Target, the bacterial tRNA threonylcarbamoyladenosine biosynthesis protein TsaE: MKFITENISQTKKIAKDLAGKFILMAAKERVPRGAVIIALLGELGSGKTTFVQGFAHGFNIKKKIISPTFVLMRKFNLNNLPFKYFYHIDCYRINNPRELLGLGLEEIFKDPQNIILIEWADKIRQILPRGTNQIFLKHIGEKKREIIFKLSKTDLKK

Starting binder, a nanobody: QVQLQESGGGLVQAGGSLRLSCAASGRTSSILDMGWFRQAPGKEREFVAAIAWLTGKTYDADSVKGRFAISRDNAKNTVYLQMNSLKPEDTAVYYCAARSFISRNFEPSLYEYWGQGTQVTVSS

Predicted structure:
């Protein structure tokens, strides 16, 4: 599924709508297989942080999400939703994926109460579970972005 | 809200030991990292030790490595700081801190919740 956005507001709306899709899918009494994991892939300036902000708004997180280079993982409590926790992980400065395993990433991935959004996910590709959803962002103009969803067939078959 | 309460401070002779405790209460399910900081008179607050809540992986400042050990009791939502071979330069107010995110940076400004502190005094 492919989108062209003309501004920040359109990118945020597409991200918010995707969060709503995962909320609806989780509400349909499915057998959980672990966390819902979304990998954001794209170059610097491709709109990943804007996408994260729009996605978080889909869970009613109003706090501005900051992606400073020193924050690796942030956890948010969710209320009255099928997911209990939202995690934002930024892999920009990760050189060794085992660093995230030492911080509990494997346990986080196994818990079906979690929904997880990972920036720079190609840095940790070898530890991503089968069924990870992929989102490709490309800068195609000053304000224009191309956004491609490659969602897991396992989540969609249900 | 998360609330942190330290205990176990006091006066000890050089070479002695103390064990500090920090009990977390409130909305503790969001905590990913807990740590200990200290502040001596006229100095800035400095990192002492931290523990990753999910795995129990620990981090120590070089100045206390081999002498201090952070640990946790998940059932009690409590972290401990075992301080051995204490020196007069370890004299400070010790603070417990917690945050809902993971970072390689242990600067005090990155911690969201703080206790009131407990005084540790090491006499020569």
């Amino acid at each position: 599924m492919k989108f062209i956005t003309e501004n920040i507001s359109q990118t945020k709306k597409i991200a918010k709508d995707l969060a709503g899709k995962f909320i609806l899918m989780a509400a349909k009494e499915r057998v959980p297989r672990g966390a819902v994991i979304i990998a954001l892939l794209g170059e610097l300036g491709s709109g990943k942080t804007t996408f994260v902000q729009g996605f978080a708004h889909g869970f009613n997180i109003k706090k501005k999400i900051i992606s400073p280079t020193f924050v690796l993982m942030r956890k948010f409590n969710l209320n009255n939703l099928p997911f209990k926790y939202f995690y934002h992980i930024d892999c920009y400065r990760i050189n060794n994926p085992r660093e995230l395993l030492g911080l509990g990433l494997e346990e986080i991935f196994k818990d079906p109460q979690n929904i997880i959004l990972i920036e720079w996910a190609d840095k940790i590709r070898q530890i991503l579970p089968r069924g990870t959803n992929q989102i490709f962002l490309k800068h195609i103009g000053e304000k224009k972005r191309e956004i491609i969803f490659k969602l897991s067939k396992t989540d969609l078959k249900k | 809200q998360v609330q942190l309460q330290e205990s176990g401070g006091g006066l000890v002779q050089a070479g002695g030991s103390l064990r500090l405790s920090c009990a977390a209460s409130g909305r503790t399910s969001s905590i990913l990292d807990m740590g200990w900081f200290r502040q001596a008179p006229g100095k800035e607050r400095e990192f002492v030790a931290a523990i990753a809540w999910l795995t129990g992986k620990t981090y120590d400042a070089d100045s206390v490595k081999g002498r201090f050990a952070i640990s946790r009791d998940n059932a009690k939502n409590t972290v401990y700081l075992q301080m051995n071979s204490l020196k007069p330069e370890d004299t400070a107010v010790y603070y417990c801190a917690a945050r809902s995110f993971i970072s390689r940076n242990f600067e005090p400004s990155l911690y969201e919740y703080w206790g009131q502190g407990t005084q540790v005094t090491v006499s020569s």

The site spans target strand residues L72 to N77, Y85 and Y87, loop residues including F70 and V71, and a helical patch containing E99, G102, L103 and I108. The binder's CDR3 pairs backbone to backbone with the first strand, CDR1 lies by target K75, and CDR2 covers the helical patch. Numbering is sequential along each chain, with no antibody scheme. All structures here are computer models, and the effects on binding are predicted from them rather than measured.

## Design 1

What does L54T+K57A+L110Y do to the starting binder?

Predicted affinity is far lower. Originally, CDR2's L54 rests on target G104 and I108, K57 grazes target G102, and CDR3's L110 meets target F70. Shortening L54 may cost hydrophobic contact, but with no reliable pose and three edits, the cause stays open.

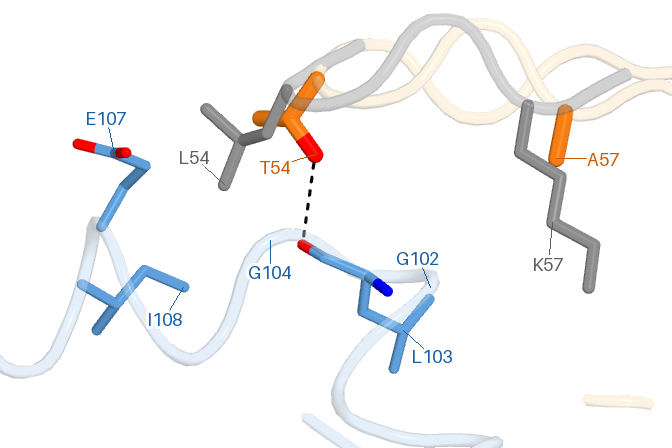
L54T and K57A near target G102, G104 and I108, with old side chains gray, new ones orange and target residues blue. Here and below, any dashes link polar atoms that lie close in one sampled model; a bond that most other predictions lack is treated as absent in the text.

## Design 2

How does L32E, in CDR1, fare?

It is predicted to bind far worse. L32 lies against target M73, K75 and Y87, whereas the glutamate design cannot be placed with confidence. A charge probably suits this largely nonpolar contact poorly.

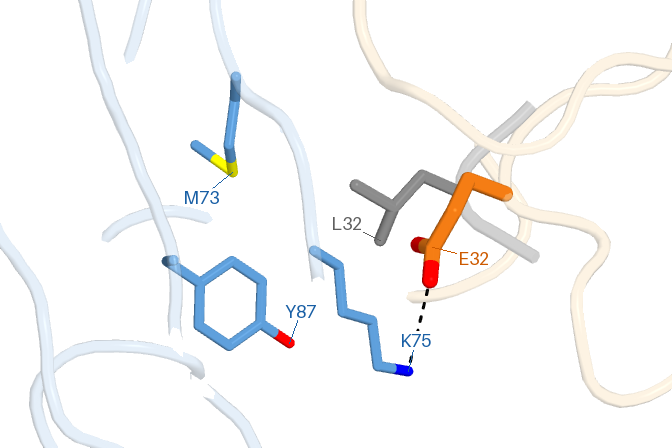
L32E beside target M73, K75 and Y87.

## Design 3

What follows from S30I, also in CDR1?

Predicted affinity is higher, and this becomes the running best. Serine only brushes target K75 and N77, while isoleucine settles against N77. The larger side chain plausibly covers surface that serine leaves open.

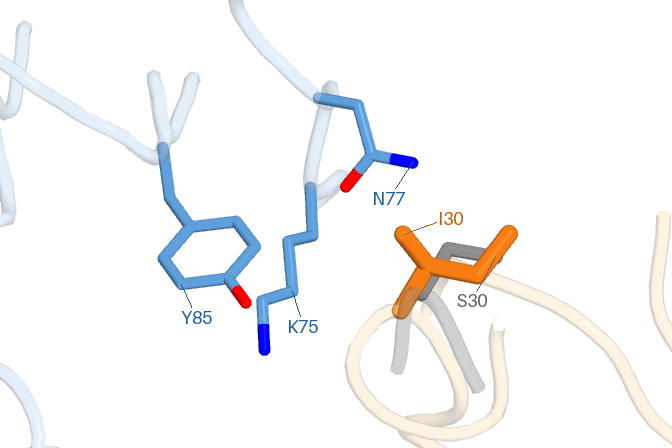
S30I with target K75, N77 and Y85.

## Design 4

With I30 carried forward, what does L54R+S100P+L110Y do?

The combination is predicted to be severely damaging. It alters the residues touching target G104, I108 and F70, and puts proline where CDR3's backbone hydrogen-bonds to target K75. No dependable pose emerges to show which change matters.

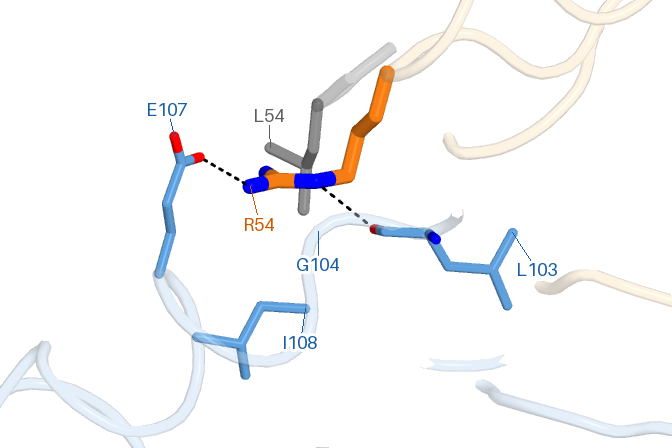
L54R near target G104, E107 and I108.

## Design 5

How does T55V+R104L compare with the running best?

It is predicted to bind worse. In CDR2, V55 still touches target L103 but lacks the hydroxyl that bonded to the target's G102 backbone. In CDR3, L104 gives up arginine's salt bridge to target E99 and hydrogen bond to the target's R93 backbone, gaining no lasting contact. Either polar loss could be responsible.

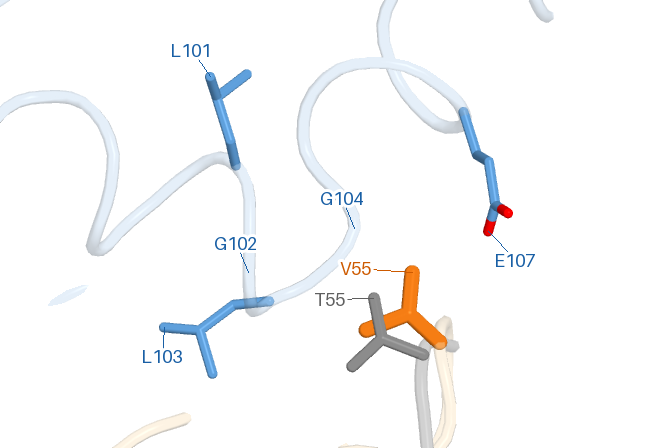
T55V beside target G102 and L103.

## Design 6

Does I102V, in CDR3, make a difference?

Predicted affinity is about the same, so the running best keeps I102. Valine preserves the backbone hydrogen bonds with target L72 and M73 and the packing against M73 and L103. Isoleucine's extra carbon appears dispensable.

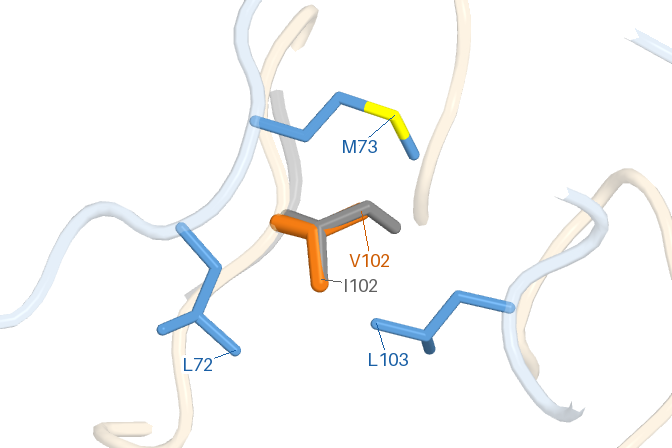
I102V with target L72, M73 and L103.

## Design 7

What is the effect of L54R+F101M+L110Y?

It is predicted to be tolerated, without a gain, and is not kept. R54 stays against target I108 and forms a salt bridge with target E107, but approaches the like charge of target K75. In CDR3, M101 retains phenylalanine's contacts with target V71 and R74, while Y110 shifts from target F70 to V71. Binder L32 loses target Y87, and binder R104 loses target R93. Gains and losses may cancel.

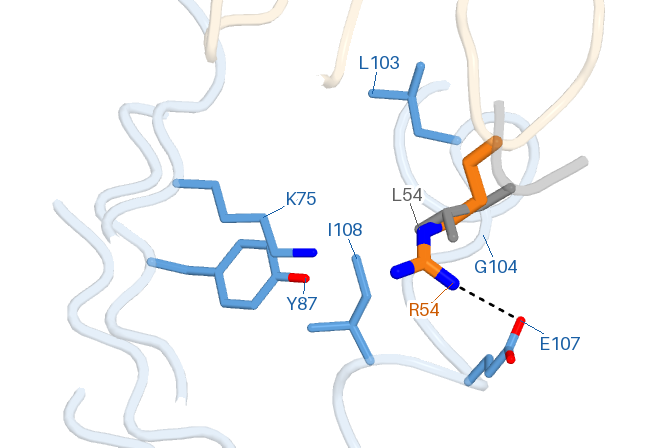
L54R among target K75, E107 and I108.

## Design 8

And what of L54R+S100P+F101M?

Predicted binding is essentially unchanged, and the running best stands. R54 has the same mixed electrostatics, and M101 holds target V71 but not R74. P100 keeps the backbone bond with target K75, presumably through its carbonyl, since proline has no amide hydrogen. Binder S29 stops packing against target Y85, and the links to target Y87 and R93 lapse again. Evidently L54R and S100P together need not cause the drop seen in design 4.

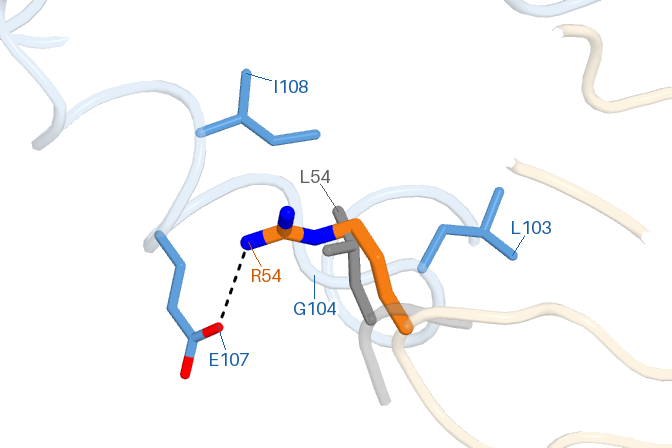
L54R with target L103, E107 and I108.

## Design 9

Where does L54R+S100P+R104L land?

Predicted affinity is far lower, and no trustworthy pose is found. Leucine cannot reproduce R104's salt bridge to target E99, a plausible cost that also fits design 5. However, this design lacks design 8's F101M too, so R104L is not isolated.

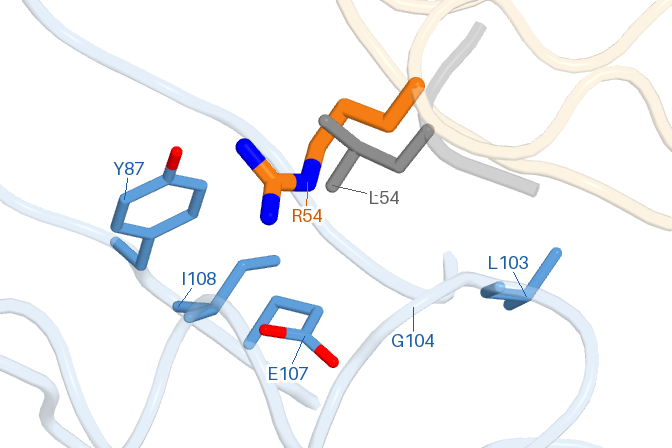
L54R near target Y87, E107 and I108.

## Design 10

What happens with R27E+F101M+F106Q?

This design is predicted to bind better, and all three edits enter the running best. In CDR1, R27 skims target N77 and N79, and E27 skims only N77. M101 keeps target V71 and R74, while CDR3 position 106 has no stable contact before or after. Binder L32, L54 and T55 lose packing with target Y87, G104 and G102, respectively. The contacts do not explain the gain.

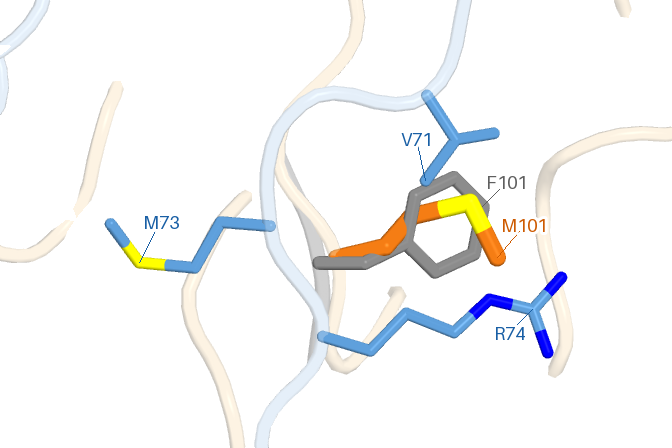
F101M beside target V71, M73 and R74.

## Design 11

How does the new running best respond to S29Y+S103M?

The pair is predicted to be highly damaging, and the binder's placement becomes uncertain. CDR1's S29 hydrogen-bonds to target Y85 and, through its backbone, to target K75. CDR3's S103 bonds to the target's F70 backbone. Bulky replacements may crowd either spot.

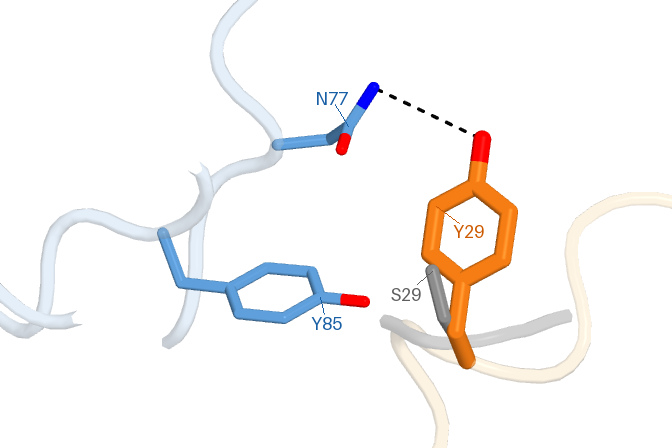
S29Y near target N77 and Y85.

## Design 12

What does A52L+T55V do in CDR2?

It is predicted to be advantageous, and both edits are carried forward. A52 has no persistent contact, but leucine reaches target L103. V55 covers target G102 as well as L103, and binder R104 gains a backbone bond with target F70. Fuller hydrophobic coverage of the helical patch is a likely reason. Unlike in design 5, T55 has no hydrogen bond to the target left to lose, and R104 is retained.

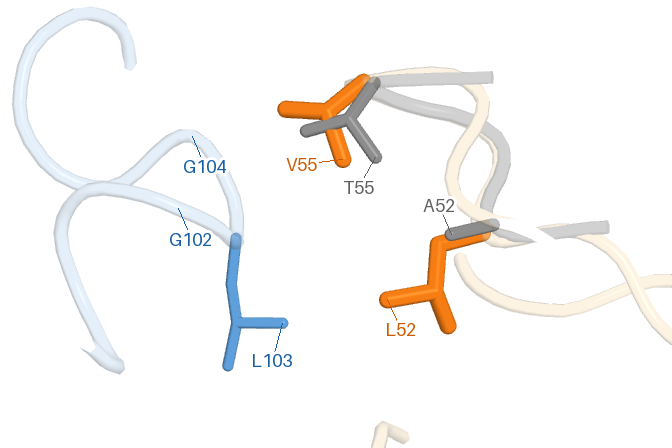
A52L and T55V with target G102, L103 and G104.

## Design 13

How does I102R+S103I, in CDR3, turn out?

It is predicted to bind far worse. R102 keeps the backbone pairing, but its packing moves from target M73 to L72, and it puts a charge beside nonpolar target L103. I103 trades serine's hydrogen bond for contact with target F70 and V71. Binder R104 and N105 lose their hold on target F70, and binder S29 loses its bond to target Y85. Misplaced charge and lost hydrogen bonds may both contribute.

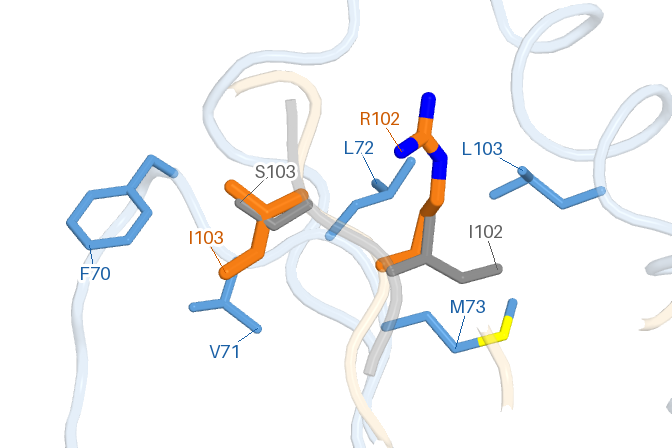
I102R and S103I along target F70 to M73 and L103.

## Design 14

What does L32E do on the current running best?

Predicted affinity is again far lower. E32 stays against target K75, forms a salt bridge with it and hydrogen-bonds to target Y87, but loses leucine's contact with target M73. The new polar bonds probably fail to repay the lost hydrophobic packing and the cost of stripping water from a carboxylate.

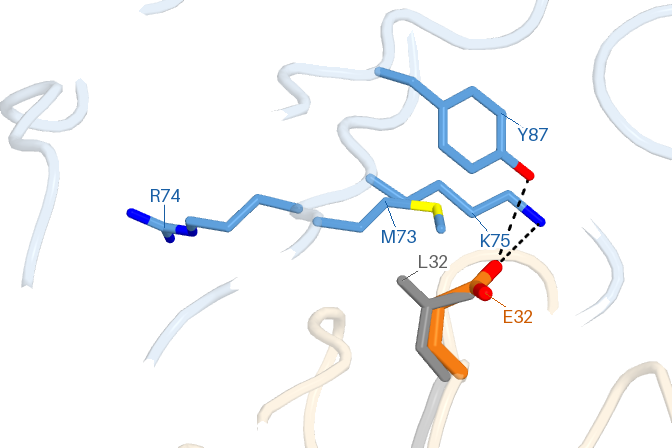
L32E among target M73, K75 and Y87.

## Design 15

What comes of L52M+S100T+L110W?

It is predicted to bind worse and is set aside. M52 still meets target L103, T100 keeps the backbone bond with target K75, and W110 touches target V71 as well as F70. Binder I30 gains target Y85, while binder R104 loses its backbone bond with target F70. That loss may matter, but the contacts give no clear explanation.

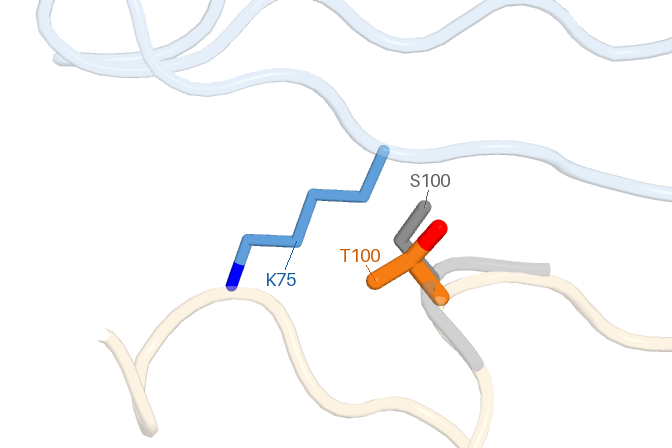
S100T beside target K75.

## Design 16

How does S29Y+L32E+S100G fare?

Predicted affinity is far lower, with no credible pose. L32E, which removes the leucine against target M73, is already costly alone. Tyrosine may also disturb binder S29's fit against target Y85, and glycine may loosen the backbone paired with target K75, but neither effect is separable.

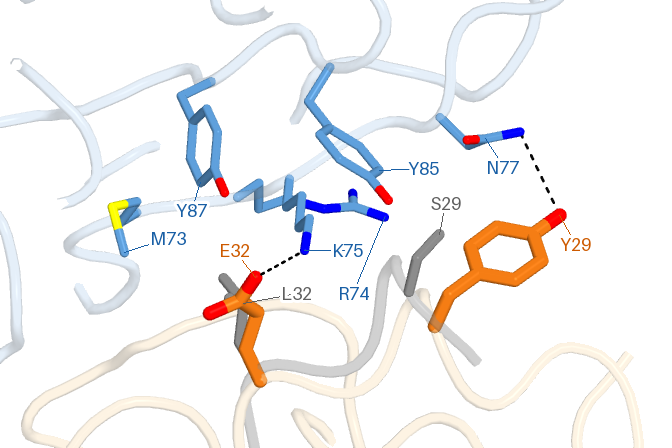
S29Y and L32E near target M73, K75, Y85 and Y87.

## What the target asks of a binder

The overall best is design 12, which carries R27E+S30I+A52L+T55V+F101M+F106Q. It has a confidently modelled interface and is predicted to bind far better than the start.

Its sequence: QVQLQESGGGLVQAGGSLRLSCAASGETSIILDMGWFRQAPGKEREFVAAILWLVGKTYDADSVKGRFAISRDNAKNTVYLQMNSLKPEDTAVYYCAARSMISRNQEPSLYEYWGQGTQVTVSS

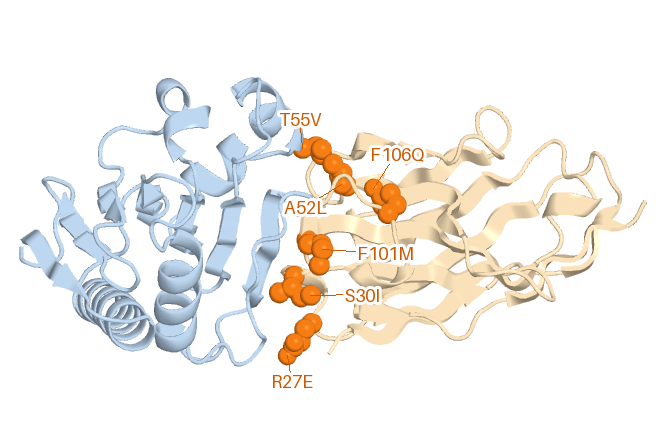
The whole final complex, with the target pale blue, the binder pale orange and side chains that differ from the start as orange spheres.

The predictions favor a CDR3 whose backbone pairs with target L72, M73 and K75 through positions 100 and 102, with isoleucine or valine at 102 and methionine or phenylalanine at 101. Small, polar S103 bonds to target F70, which binder N105 and L110 also touch. Binder R104 and E112 form salt bridges with target E99 and R74, respectively.

In CDR1, they favor a small serine at 29 beside target Y85, isoleucine at 30 against target N77, and leucine at 32 on target M73 and K75. In CDR2, nonpolar L52, L54 and V55 cover target G102, L103 and I108.

The clearest thing to avoid is glutamate at binder position 32, even when it forms a salt bridge. On evidence from combined edits only, the predictions also disfavor bulk at binder positions 29 and 103, arginine at 102 and leucine at 104.